# Nanobody variants against a helical patch of a glyoxalase

The surface covered by this nanobody lay mainly on two helices of a glyoxalase from Actinomycetota, with adjoining loops and strands. One helix presented charged side chains beside hydrophobic ones, while the other offered mostly small or nonpolar residues.

Target sequence: MASPLAVVFDCHEPRRLAAFWRELVGGGIEPATEGDDWVGLRDVPVFGHLGFQKVPEGKAVKNRVHVDLDVADIAIAVDSSRALGASVVGDVVEEPTNWFQVMRDPEGNEFCFILRKSRLVL

Starting nanobody sequence: QLQLVETGGGLVKPGGSLRLSCVVSGFTVDDYAMAWVRQAPGKELEWVSTIHEALDVTYYEDSVRGRFTISTDNAKNTLYLQMSSLKPEDTAVYYCARGGVSVLSGGFYKDPWGQGTQVTVSS

Predicted starting complex, target first:
């Protein structure tokens, strides 16, 4: 029986990427005890722990796993995340139950902001 | 245990300068978005400026841009606000905070604020 422990991002700049994700999802940056090869983000709502592991390889193709972030306003989320180093991919897309916007983090990892239509029901 | 302590307020004439300090303990100031917010008598809290040193991010509210400078000192774990060309409308209690005001922080990480330091700009 395995239990979830962490979601880990392989990256070139663990401290910078951890700082970016902390501003989006909360949690606390764990103190560095050795080098810059690993940074942990603890007490993250839902995810528990995010890890950021230094690797030599860069991103070559679109990721086949990505994080979805529930937001109350896509435009505000886009503006805030772009101020922190994210970039936008394409336009907002409407689906039957939500809108979503594809984003890239500072190292090019895709993630989505999701605005659920159920938030807006009167 | 997180602590933020503001100092450096005082009474100053219009056109004067002050430097506010916020000594931080319990976390590394450069790893988080840090902000100055202020509250004038009878008004709501107003965001002033945000810095995130690790992300190389600095933003200012329009009314203070060009007059105020936010910065950090890594060695002292301290946040600063250098204020110049002060105006009577800058009179407020100034607080430092970790995380969100306005566009940059969104309120994801709600931490204690400092006690504030009074800035009074008067003839």

All structures and binding outcomes were computed, and none was measured. Numbering is sequential along each chain and follows no antibody scheme. Each variant was made from, and compared with, the best design so far, called the reference.

At the start, binder D31 in CDR1 formed a salt bridge with target R15, and binder Y32 lay against target R22 and I29. In CDR2, binder H52 met target E23, and binder L55 spanned both helices.

## 1. A54L, V57I, G100T

The mutant carried A54L, V57I and G100T; its predicted binding was enhanced. In CDR2, A54 and V57 had only grazed the surface, whereas L54 rested against target R15 and R16, and I57 against target L84. In CDR3, T100 reached target E23, where glycine had made no lasting contact.

The pose shifted, adding hydrogen bonds from the CDR3 backbone to target R22 and E23 while giving up some earlier contacts. The larger side chains plausibly filled gaps, although none could be credited alone. This variant became the reference.

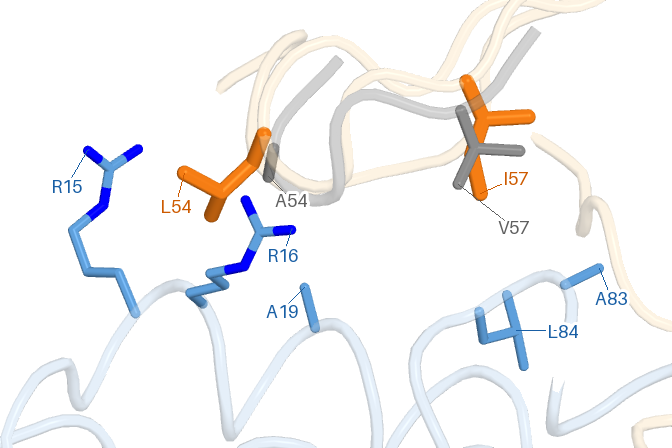
Binder A54L and V57I, with old side chains in gray, new ones in orange, and target R15, R16, A19, A83 and L84 in blue. The close-ups each come from a single predicted structure, whose polar contacts are dashed; the description keeps to bonds found in a majority of the models.

## 2. Y32H

Following Y32H, the modelled complex showed impaired binding. The CDR1 tyrosine had contacted target R22 and I29 and hydrogen-bonded to the I29 backbone. Histidine kept only the R22 contact, probably because it was too short to span both sites. The backbone hydrogen bond from binder G99 to target R22 also disappeared. Y32 was retained.

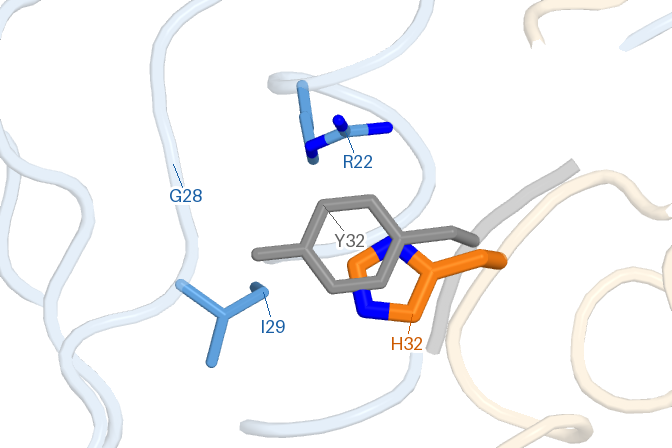
Binder Y32H with target R22, G28 and I29.

## 3. H52F, T100G, V101G

In this binder, H52F, T100G and V101G together greatly reduced predicted binding. In the reference, H52 of CDR2 had lightly touched target A19 and E23, while T100 and V101 of CDR3 had both pressed against E23. The variant could not be placed reliably on the target, so its contacts offered no explanation. The reference stood.

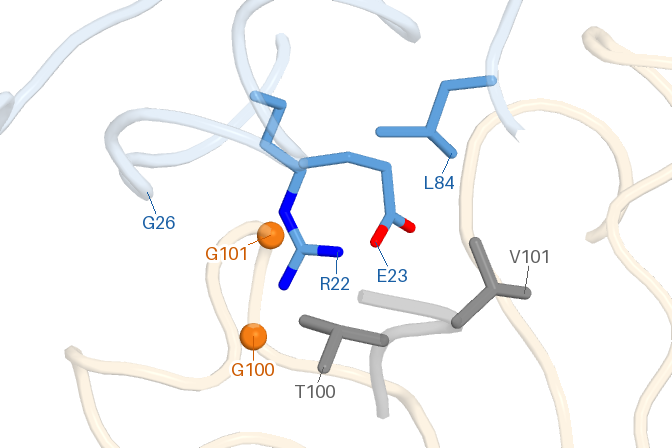
Binder V101G and T100G, laid onto the earlier design's pose, with target R22, E23, G26 and L84.

## 4. Y32F

The Y32F variant was assessed next, and its computed binding was weaker than that of the reference. Phenylalanine preserved the ring contacts with target R22 and I29 but lacked the hydroxyl needed to bond to the I29 backbone. Two hydrogen bonds from the CDR3 backbone were also lost. An aromatic ring alone appeared insufficient, and tyrosine stayed.

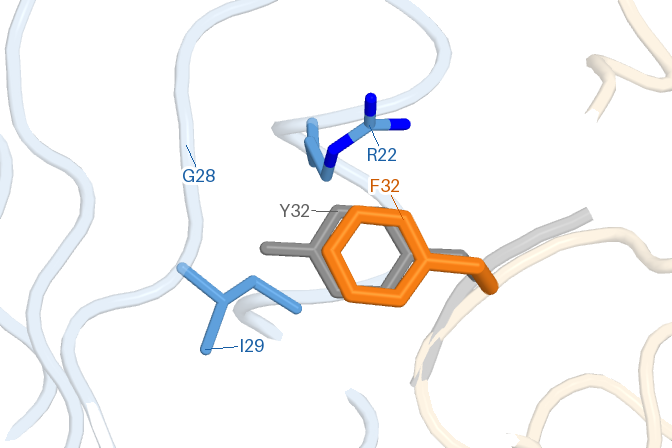
Binder Y32F with target R22, G28 and I29.

## 5. Y32W, L104I, S105T

Relative to the reference, the variant with Y32W, L104I and S105T was predicted to bind worse. Tryptophan added contact with target G28 but lost the hydrogen bond to I29. In CDR3, I104 kept leucine's contacts with target A77 and F113 but not those with L24 and S80. Binder T105 preserved serine's bond to the target E23 backbone, while its packing moved to L24 and V25. Either loss could have contributed, and none of the mutations was kept.

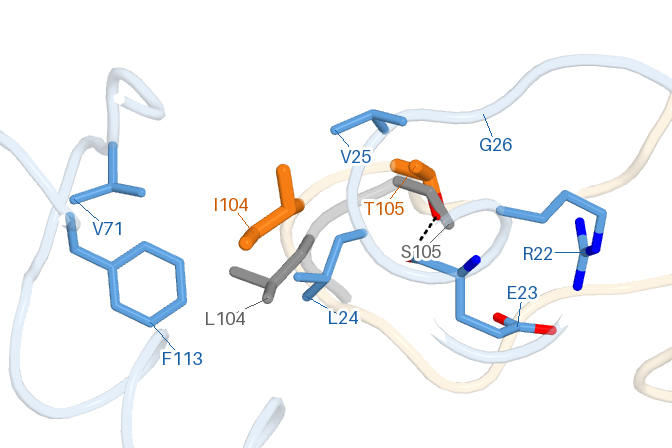
Binder L104I and S105T with target R22 through G26, V71 and F113.

## 6. G99R, V101G

G99R with V101G was predicted to improve binding. In CDR3, R99 retained the backbone hydrogen bond to target R22 and added a salt bridge with E23. Binder G101 gave up valine's contacts with target E23 and L84, while neighbouring binder S102 moved from E23 to target L24 and V25.

Pairing the glutamate with a positive charge was a plausible source of the gain, and glycine may have made room, but the effects were not separated. Both mutations entered the reference.

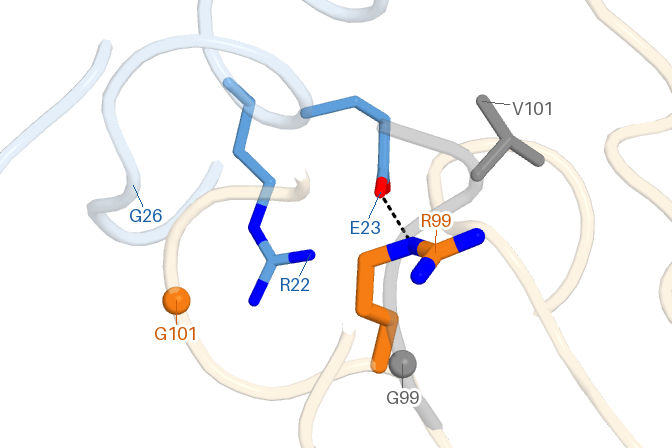
Binder V101G and G99R, with the old binder laid onto the new pose, beside target R22, E23 and G26.

## 7. H52F

The mutant carried H52F alone; its predicted binding was sharply diminished. Phenylalanine kept histidine's contact with target E23 and added A19. However, binder Y32 lost its packing against target I29, binder A33 its backbone bond to target E23, and binder L55 its contact with target F20. A larger, nonpolar ring may have suited the carboxylate poorly and disturbed its neighbours. H52 was retained.

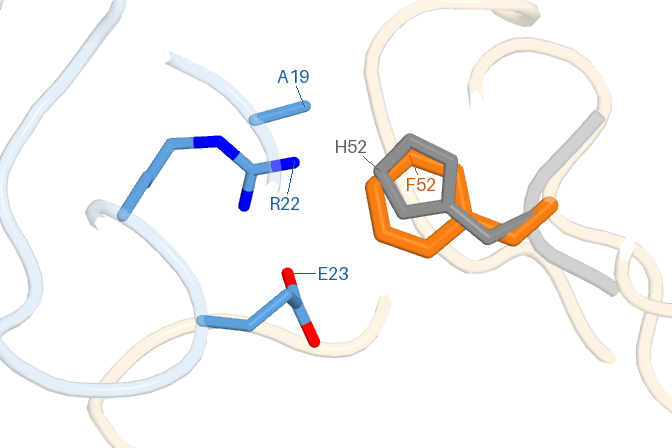
Binder H52F with target A19, R22 and E23.

## 8. K110Y

Following K110Y, the modelled complex showed greatly improved binding. Neither lysine nor tyrosine at this CDR3 position touched the target consistently, so direct contacts did not explain the result. Elsewhere, binder L104 gained a main-chain hydrogen bond with target L24 and contact with L69, while three other hydrogen bonds were lost. Tyrosine may have acted indirectly by favouring a different loop conformation. K110Y was carried forward.

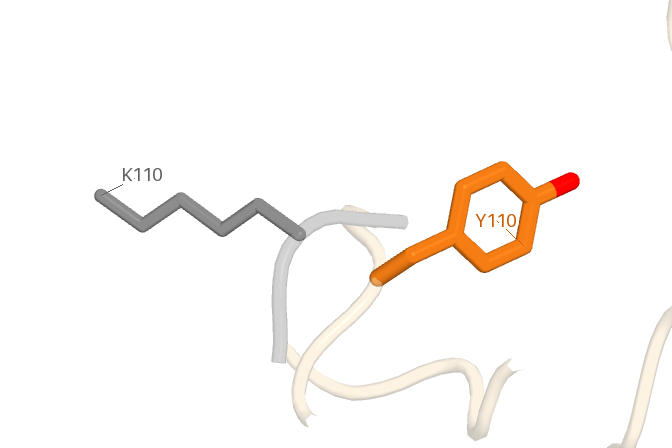
Binder K110Y, with the old binder laid onto the new pose and no target residue near enough to draw.

## 9. V103K

In this binder, V103K strongly reduced predicted binding. The CDR3 valine had nestled against target L24 and S80, with its backbone paired to those of E23 and L24. Lysine contacted target I76 instead, and both binder positions 103 and 104 lost their backbone pairing. A long, charged side chain probably fitted poorly into this largely nonpolar site. V103 stayed.

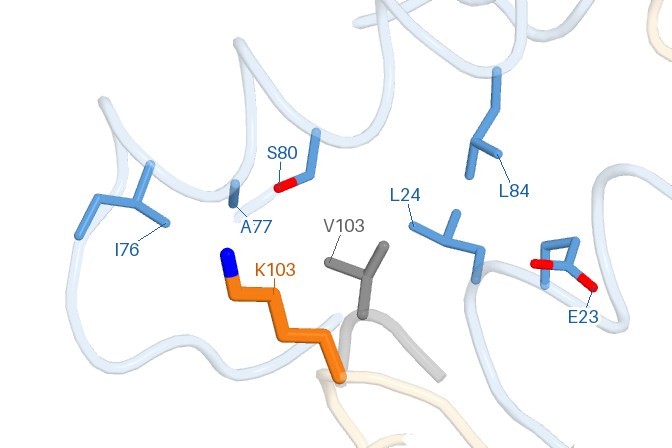
Binder V103K with target E23, L24, I76, A77, S80 and L84.

## 10. Y32H

Y32H was assessed again, now in the updated reference, and its computed binding was weaker. Histidine merely brushed target R22 and lost both the packing and the hydrogen bond at I29. The preference for tyrosine thus persisted after the changes in CDR3, and the mutation was dropped.

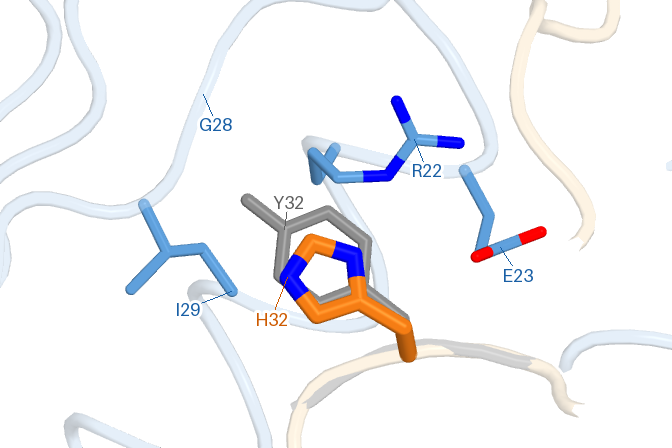
Binder Y32H with target R22, E23, G28 and I29.

## 11. T28W

Relative to the reference, T28W was expected to bind about equally well. The CDR1 threonine had hardly reached target R15, whereas tryptophan lay against target P31 and hydrogen-bonded to the backbone of target A32. These contacts brought no clear benefit, perhaps because they sat at the exposed rim of the interface. T28 was kept.

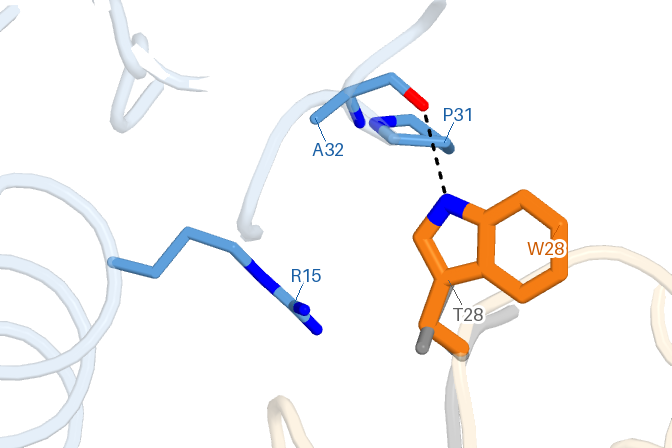
Binder T28W with target R15, P31 and A32.

## 12. S102I, F108G

S102I with F108G was predicted to impair binding severely. In CDR3, serine had rested against target V25, but isoleucine lay against L24, S80 and L84. Glycine removed the faint contacts of binder F108 with target R22 and E23.

The binder's R99 salt bridge was lost, along with backbone hydrogen bonds from G101 and V103. Either the added bulk or the removal of a supporting ring could have rearranged the loop. Neither mutation was kept.

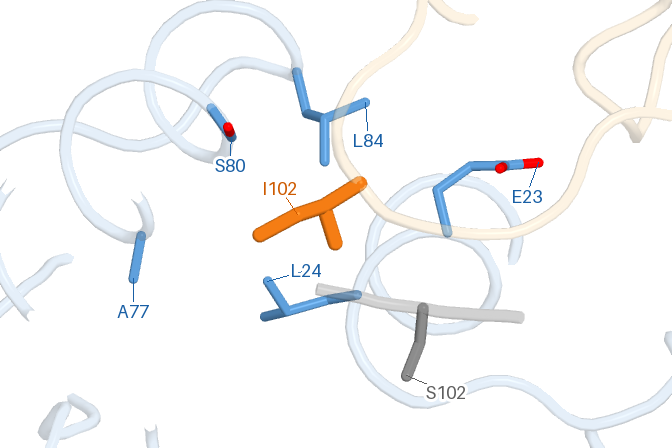
Binder S102I, with the old binder laid onto the new pose, beside target E23, L24, A77, S80 and L84.

## 13. D31F, R99I, L104Y

The mutant carried D31F, R99I and L104Y; its predicted binding was greatly diminished. Binder F31 still touched target R15 and I29 but could not form aspartate's salt bridge, and binder I99 likewise lost the bridge to target E23. Binder Y104 kept its backbone bond but exchanged target L69 for P45. Removing two charge pairs was a likely cause, which a new bridge from binder D30 to target R15 apparently did not offset. The reference was unchanged.

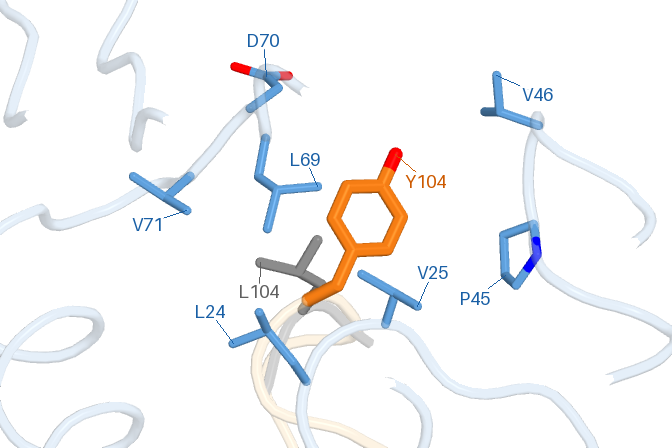
Binder L104Y with target L24, V25, P45, V46 and L69 through V71.

## 14. Y32W, D56W, R99M

Following Y32W, D56W and R99M, the modelled complex showed much poorer binding. Binder W32 kept target R22 but lost I29. In CDR2, W56 replaced a salt bridge to target R16 with simple packing, and in CDR3, M99 made no stable contact where arginine had paired with target E23. Hydrophobic bulk seemed a poor substitute for these polar interactions, though the individual costs were unresolved. All three were discarded.

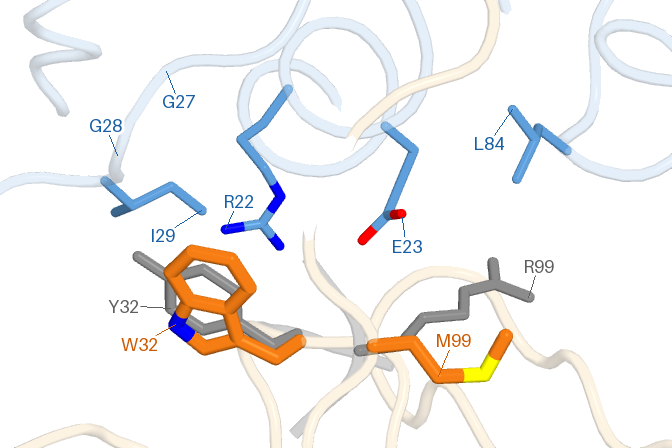
Binder Y32W and R99M with target R22, E23, G27, G28, I29 and L84.

## 15. H52N, T100L, S102G

In this binder, H52N, T100L and S102G together sharply reduced predicted binding. Binder N52 only skimmed target E23, which histidine had contacted firmly. Binder L100 lost threonine's marginal contact with target R22, and binder G102 replaced serine's packing against target V25 with glancing contacts. Looser packing and a more flexible CDR3 may have outweighed the new contacts of binder L104 with target L24, V71 and F113. The reference was retained.

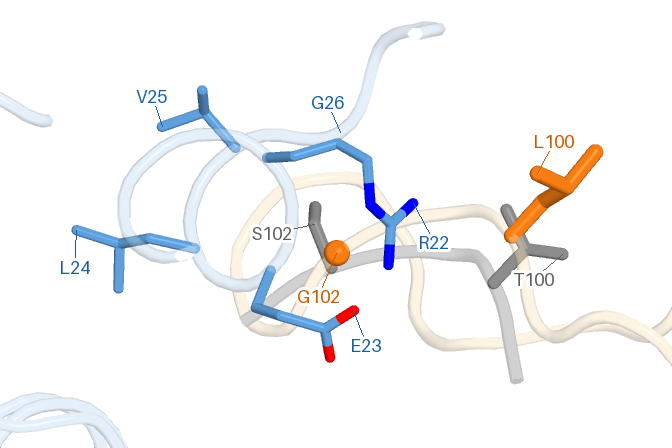
Binder S102G and T100L with target R22 through G26.

## The best design and what the target favoured

The top-ranked design was variant 8, which carried A54L, V57I, G99R, G100T, V101G and K110Y. Its interface was modelled with confidence, and it was predicted to bind far better than the starting nanobody.

Final sequence: QLQLVETGGGLVKPGGSLRLSCVVSGFTVDDYAMAWVRQAPGKELEWVSTIHELLDITYYEDSVRGRFTISTDNAKNTLYLQMSSLKPEDTAVYYCARRTGSVLSGGFYYDPWGQGTQVTVSS

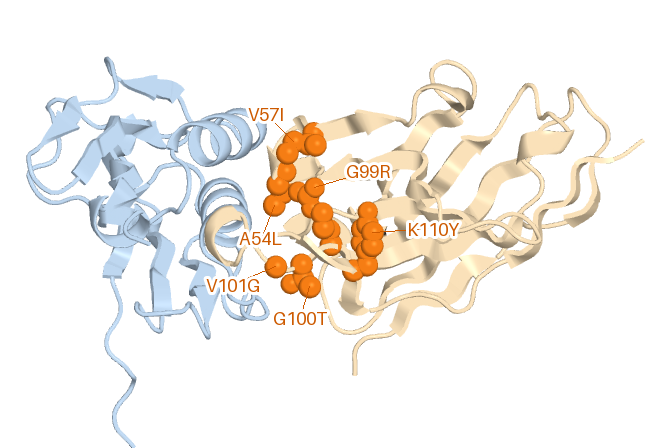
The whole final complex, with the target in pale blue, the binder in pale orange and side chains that differ from the start as orange spheres.

The predictions favoured complementary charges along the target's charged helix: binder D31, D56 and R99 opposite target R15, R16 and E23, respectively, although these positions changed only in combinations. Single mutations supported tyrosine at binder position 32, for both ring and hydroxyl, and histidine over phenylalanine at 52.

Around these, the models favoured aliphatic side chains at binder positions 54, 55 and 57, against the helices. In CDR3, they favoured small residues at 101 and 102, then nonpolar V103 and L104 with their backbones paired to the target's, and tyrosine over lysine at 110 despite its lack of direct contact. They argued against trading salt bridges for hydrophobic bulk, replacing binder Y32 with another aromatic residue, or placing a long, charged side chain at binder position 103.